# Mutating a minibinder against a CcmA-like protein

The target is a protein from Terriglobia annotated as resembling CcmA, an integral membrane protein involved in cell shape determination. Its binding site consists mainly of strands, where hydrophobic side chains lie among polar and charged ones.

Target sequence: MWNKRNDEPAAPGPRVEPMRTPTPTPTQMPPTTPAAVKSGPKQTATIGPSMTIKGEIRAREELLVDGEVEGLLESQALLTVGPNGKVRANIKAREVVIYGSVRGNVEVTEKIAIREQGSLIGDIKSAGISIDDGAYFKGSIDIMRPEPKVTTKPVVSEAKVG

Starting 84-residue minibinder: SNYEAIRLAKNLIMLAKSLKGKSRLRMYFKGDNLVIELRSEYGLEINVVEEVESKEEVRRILREEGLDYIPGDNYEVIFEPNPQ

All structures and outcomes here are computed, with no affinity measurements behind them.

Target residues are always labelled as such; all others belong to the binder. Initially, strand 3 pairs with the target through backbone hydrogen bonds from G43, E45 and N47 to target R60, R58 and E56, respectively. L44 rests on target A59, I46 meets target I53 and I57, and E50 forms a salt bridge with target K54. Helix 1 sets L12 against target I53 and L15 against target M51, while loop residue Y42 touches target Q43.

Each candidate is made from, and compared with, the working design, meaning the best so far.

## L8Q

If we introduce L8Q, should we expect the binder to improve? Yes, improvement is expected. In helix 1, L8 only grazes target T52, I53 and K54. Glutamine hydrogen-bonds to the backbone of target T52 and K54 and lies against target I53, while M14 gains contact with target M51. The amide probably satisfies backbone groups that leucine cannot. L8Q is carried forward.

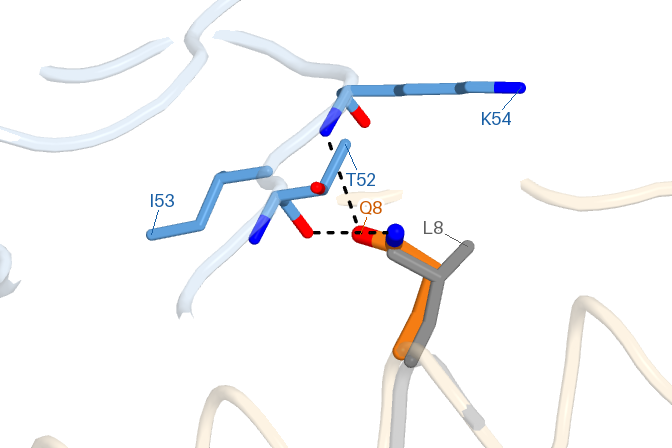
L8Q beside target T52, I53 and K54, with the old side chain gray, the new one orange and target residues blue. In every panel, a dashed line is a polar contact in that particular model; only those that persist from model to model count as bonds in the text.

## L12E

How does L12E compare with the working design in affinity? It is predicted to fall far short. L12 in helix 1 rests on target I53, whereas glutamate finds no lasting partner, and L15 loses contact with target I47. A charge seems poorly suited to this hydrophobic patch, and L12 stays.

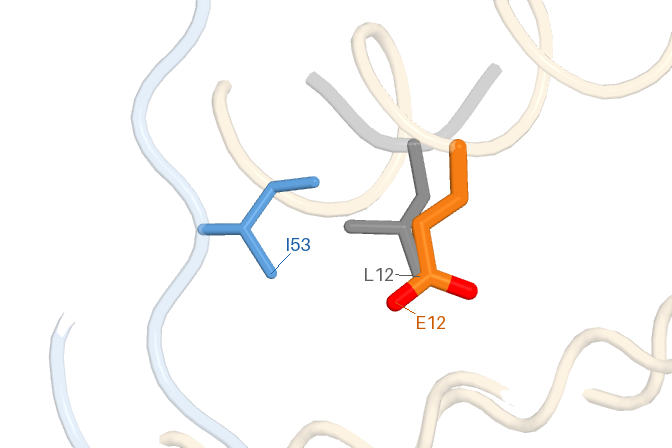
L12E beside target I53.

## K55R/P71K

Could K55R/P71K give the binder a tighter hold? Yes, a tighter hold is predicted. Neither position 55 in helix 2 nor position 71 in strand 4 touches the target steadily, before or after, so the contacts do not explain the gain. Both mutations join the working design, their separate contributions unknown.

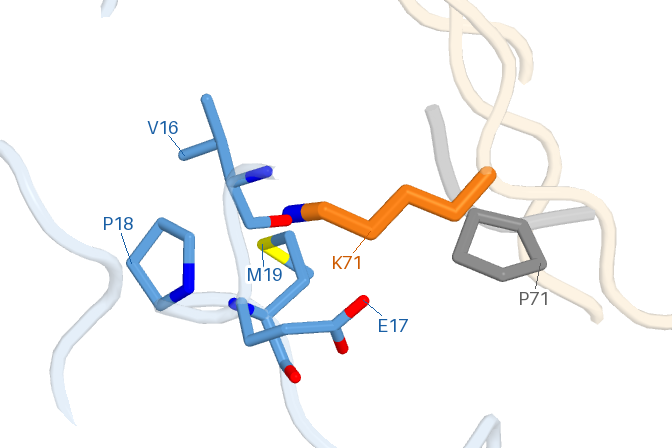
P71K with target V16, E17, P18 and M19, the old binder overlaid on the new pose.

## K20R

After K20R, does the binder bind more or less avidly? Less avidly, the prediction suggests. This loop lysine only brushes target Q43, while arginine settles against target K42. Bringing two positive side chains together may be unfavorable. K20 stays.

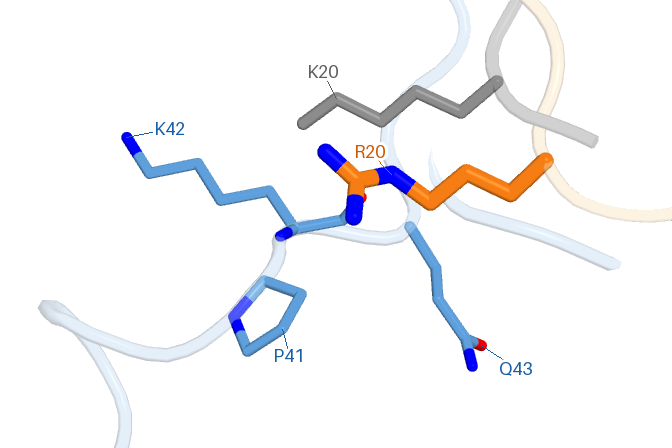
K20R near target P41, K42 and Q43.

## Y69K

In which direction does Y69K shift affinity? Predicted affinity drops. Neither residue at this strand 4 position has a persistent target contact, so the interface offers no explanation. The aromatic ring may support the binder's own fold, and Y69 is retained.

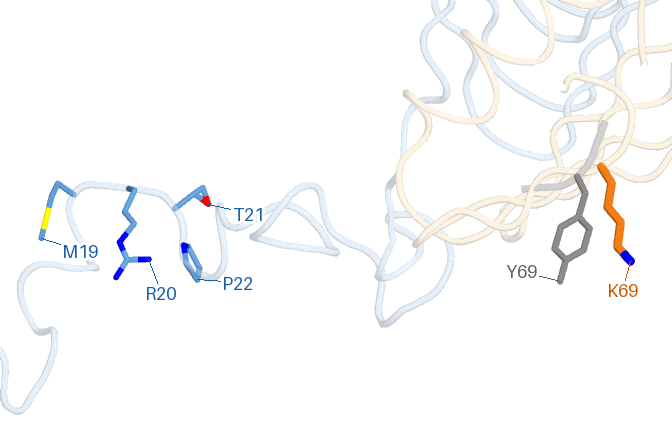
Y69K with target M19, R20, T21 and P22.

## I46M/K71G

Should we expect I46M/K71G to improve the binder? No, expect a large decline. Methionine in strand 3 meets target I53 and I57 as isoleucine does, and position 71 remains out of steady contact. N11 gains contact with target M51, but E4 loses its salt bridge to target K54 and L19 leaves target A45. Losing a branched side chain or adding a flexible glycine could each loosen a strand. Neither mutation is kept.

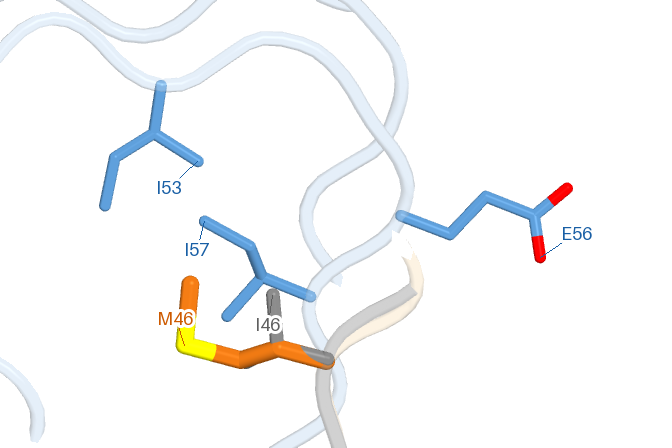
I46M with target I53, E56 and I57, the old binder overlaid on the new pose.

## Q8S/E41L

How does Q8S/E41L measure up to the working design? Its computed binding is far weaker. Q8 hydrogen-bonds to the backbone of target T52 and K54, whereas serine, probably too short, makes no stable contact. Loop position 41 engages the target in neither form. The lost bonds are a plausible cause, although E41L may contribute. Both are dropped.

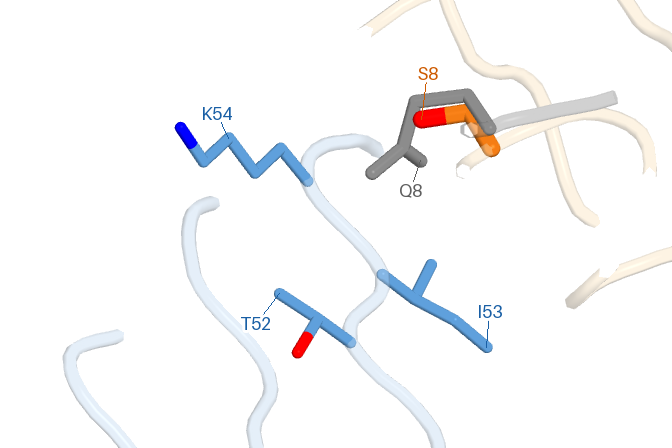
Q8S beside target T52, I53 and K54.

## R24V/D73F

Could R24V/D73F tighten the binder's grip? No, a looser grip is predicted. Position 24 in strand 1 and loop position 73 lack steady target contacts in either design, leaving the decline unexplained. Exchanging two charged residues for hydrophobic ones might disturb the binder itself. The working design is unchanged.

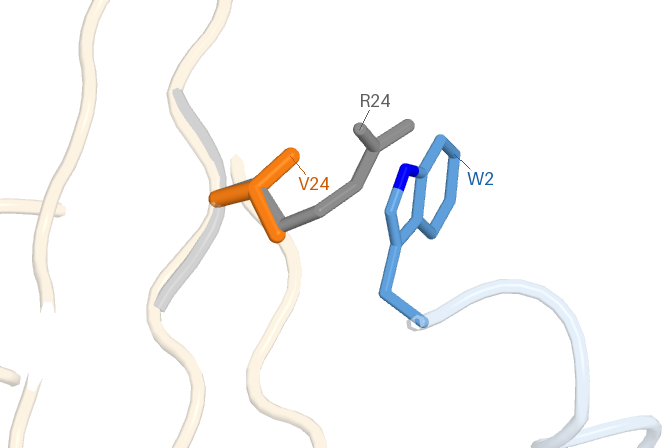
R24V with target W2, the old binder overlaid on the new pose.

## N11S/I46S

With N11S/I46S, is binding more or less avid? Much less avid, by prediction. Beforehand, N11 in helix 1 hydrogen-bonds to the backbone of target T52, and I46 covers target I53 and I57. The candidate cannot be placed reliably on the target, so its contacts are unknown. A small polar serine would plausibly cover those isoleucines poorly, but this pair does not separate the mutations. It is set aside.

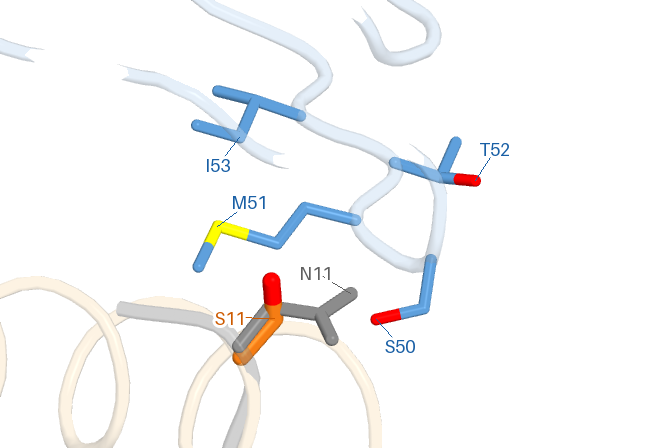
N11S with target S50, M51, T52 and I53, the candidate overlaid on the earlier design's pose.

## N11S/V77I

Which way does N11S/V77I move affinity? Upward, the prediction says. Serine keeps the hydrogen bond to the backbone of target T52 and also nestles against target M51 and T52, although Q8 loses its own bond to that backbone. Position 77 in strand 5 has no steady contact either way.

The smaller serine may let helix 1 fit more closely, though V77I could share the credit. The result also points to I46S as the likelier problem in the previous candidate. N11S/V77I is carried forward.

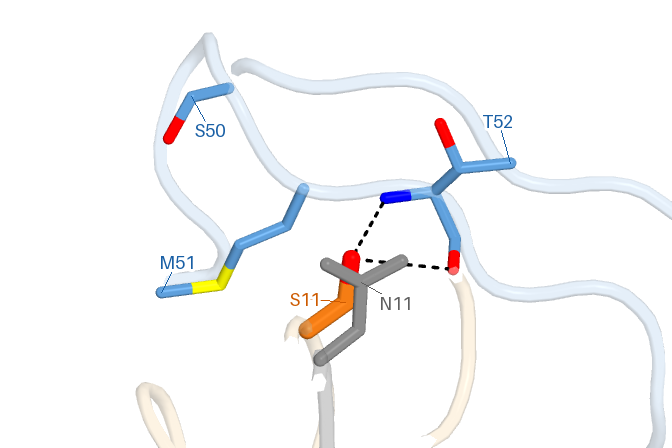
N11S beside target S50, M51 and T52.

## E45P

If we introduce E45P, should the binder improve? No, expect a steep decline. E45 in strand 3 shares a backbone hydrogen bond with target R58, and with proline no trustworthy binding arrangement emerges. Proline lacks an amide hydrogen and restricts the backbone, so it probably disrupts strand pairing. E45 stays.

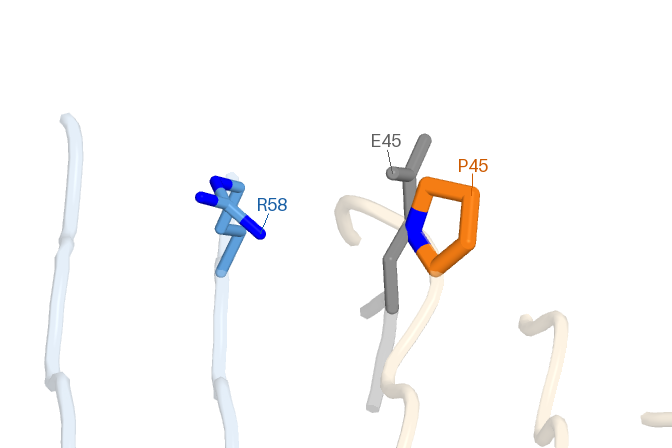
E45P with target R58, the candidate overlaid on the earlier design's pose.

## L15F

How does the affinity of L15F compare with that of the working design? It is predicted to be far lower. L15 in helix 1 fits against target I47 and M51. Phenylalanine keeps both and adds target T46, but M14 loses target M51 and L19 loses target A45. The bulkier ring may push its neighbors out of contact, and L15 is retained.

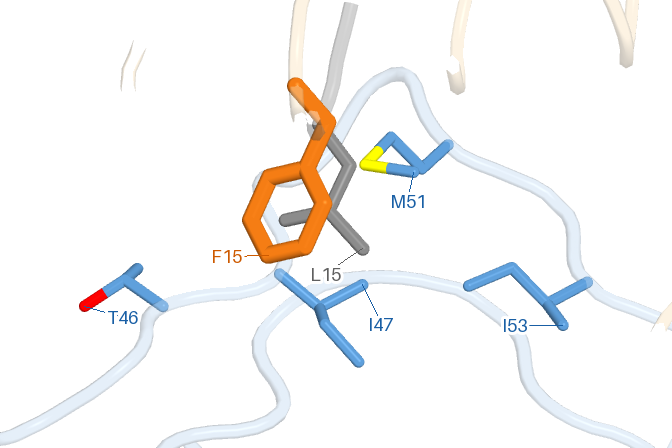
L15F among target T46, I47, M51 and I53.

## R7K/L19P

Could R7K/L19P strengthen the hold? No, the modelled hold is looser. R7 in helix 1 lies against target T52, hydrogen-bonds to it and forms a salt bridge with target E68. Lysine preserves only the packing. In the loop, proline gives up the contact of L19 with target A45. K20 gains target T44 and A45, while Y42 leaves target Q43. Either lysine's shorter reach or a reshaped loop could be responsible. Neither mutation is kept.

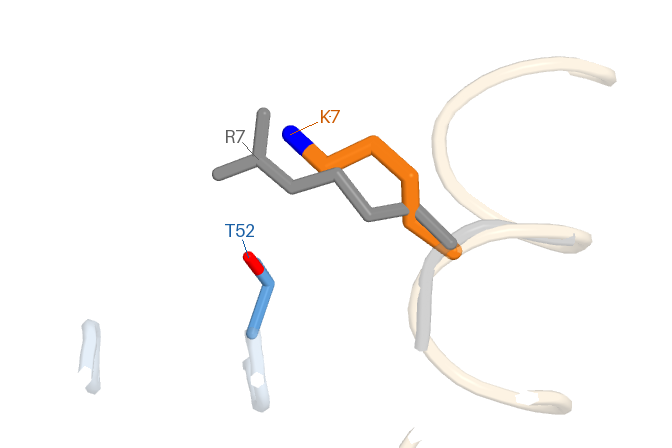
R7K with target T52, the old binder overlaid on the new pose.

## M14N/V49W

After M14N/V49W, does the binder bind more or less avidly? Far less avidly, in the prediction. M14 in helix 1 leans on target M51, which asparagine scarcely reaches. In strand 3, V49 grazes target K54, whereas tryptophan lies against target E56. Lost hydrophobic packing, added bulk or both may account for the decline. The pair is dropped.

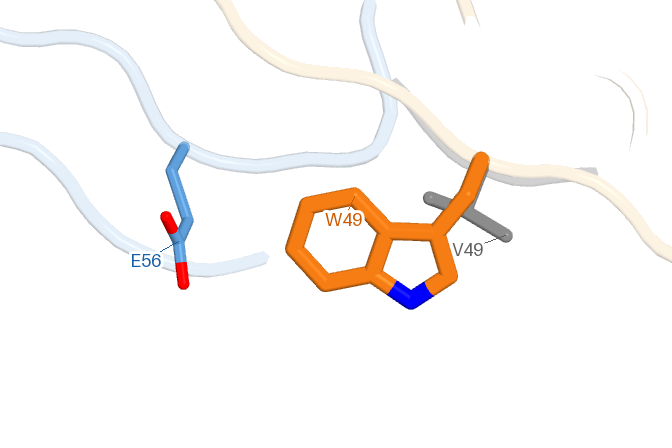
V49W beside target E56.

## R7Q/L15Y

In which direction does R7Q/L15Y push affinity? Predicted affinity falls sharply. Glutamine loses the contacts of R7 with target T52 and E68. Tyrosine still meets target I47 and M51, and adds packing and a backbone hydrogen bond with target T46.

Elsewhere, Q8 regains its bond to the backbone of target T52 but stops packing against target K54, and L44 gains target A45. S11 loses its contact with target M51 and its bond to target T52. The new contacts apparently cannot offset the losses, and neither mutation is kept.

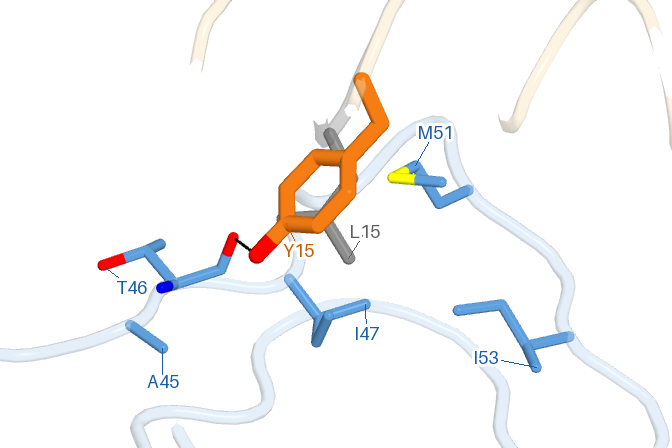
L15Y among target A45, T46, I47, M51 and I53.

## K20R/I36L

Should we expect an improvement from K20R/I36L? No, expect no meaningful change. Lysine and arginine both rest on target Q43, and position 36 in strand 2 makes no steady contact either way. Earlier, K20R alone meets target K42 and fares worse, so its effect may depend on the surrounding sequence. The working design stands.

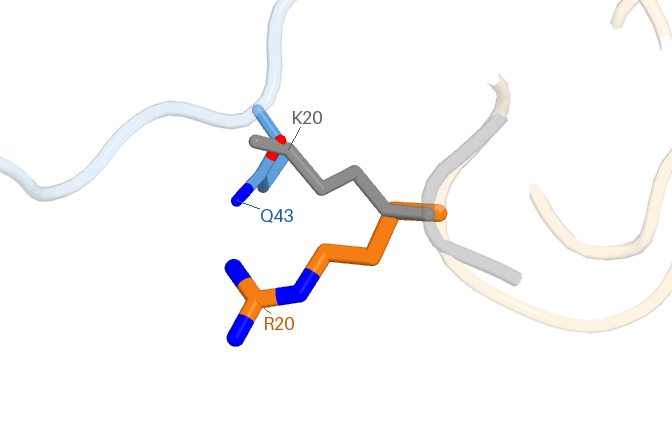
K20R beside target Q43.

## Q8M/M14F

How does Q8M/M14F compare with the working design? Its predicted affinity falls short. Methionine lies against target I53 and K54 but loses glutamine's hydrogen bond to the latter's backbone. F14 maintains contact with target M51. E50 gains a salt bridge to target K54, while L15 loses target I47. The result fits a preference for an amide at position 8, though M14F is not tested separately. Both are dropped.

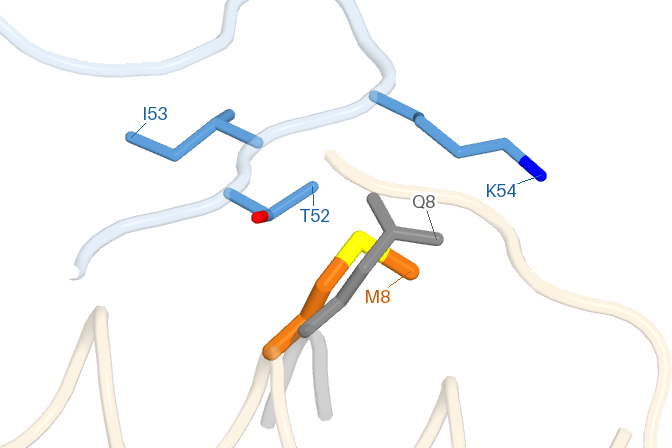
Q8M beside target T52, I53 and K54.

## S11P

Could S11P give a firmer hold? No, a much looser one is predicted. Proline only skims target M51 and T52, losing serine's close fit and hydrogen bond. The salt bridge from E4 to target K54 also disappears, as does the packing of R7 against target T52 and of M14 against target M51. Losses over several turns suggest that proline distorts helix 1. S11 stays.

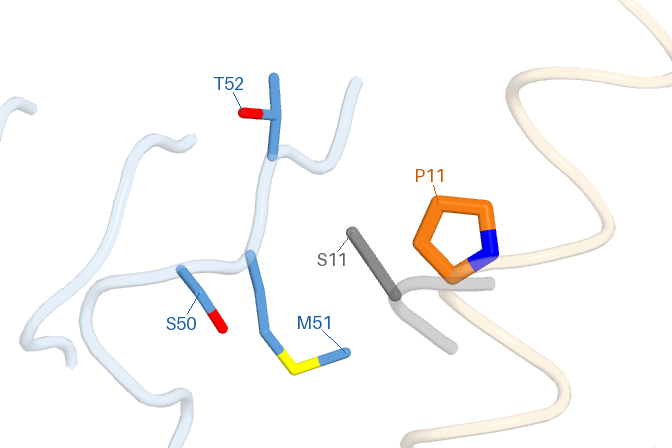
S11P beside target S50, M51 and T52.

## L8Q/N11S/K55R/P71K/V77I

The best design overall carries these five mutations. It is predicted to bind far better than the starting design, and its interface is modelled with confidence.

Final sequence: SNYEAIRQAKSLIMLAKSLKGKSRLRMYFKGDNLVIELRSEYGLEINVVEEVESREEVRRILREEGLDYIKGDNYEIIFEPNPQ

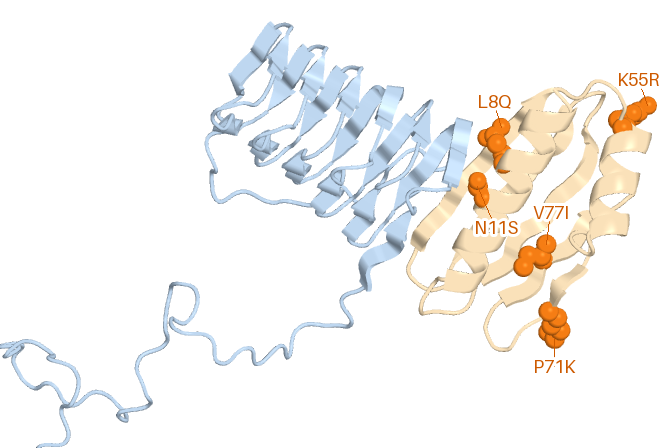
The whole final complex, with the target pale blue, the binder pale orange and side chains that differ from the start as orange spheres.

## What this target wants from a binder

The predictions favor a paired strand alongside a closely fitting helix. In strand 3, positions 43, 45 and 47 need backbones free to hydrogen-bond with target R60, R58 and E56. Hydrophobic L44 and I46 cover target A59, I53 and I57.

In helix 1, the favored polar residues are E4 opposite target K54, R7 reaching target T52 and E68, and Q8 and the small S11 bonding to the target backbone. Further along, nonaromatic hydrophobic L12, M14 and L15 suit target I53, M51 and I47. In the loops, L19 covers target A45, while K20 and Y42 meet target Q43.

The predictions argue against proline at 11 or 45, a negative charge at 12 and aromatic bulk at 15. Less directly, paired mutations caution against replacing R7, Q8, M14, L19 or I46. Positions without target contacts also matter, and an added contact is no guarantee of better predicted binding.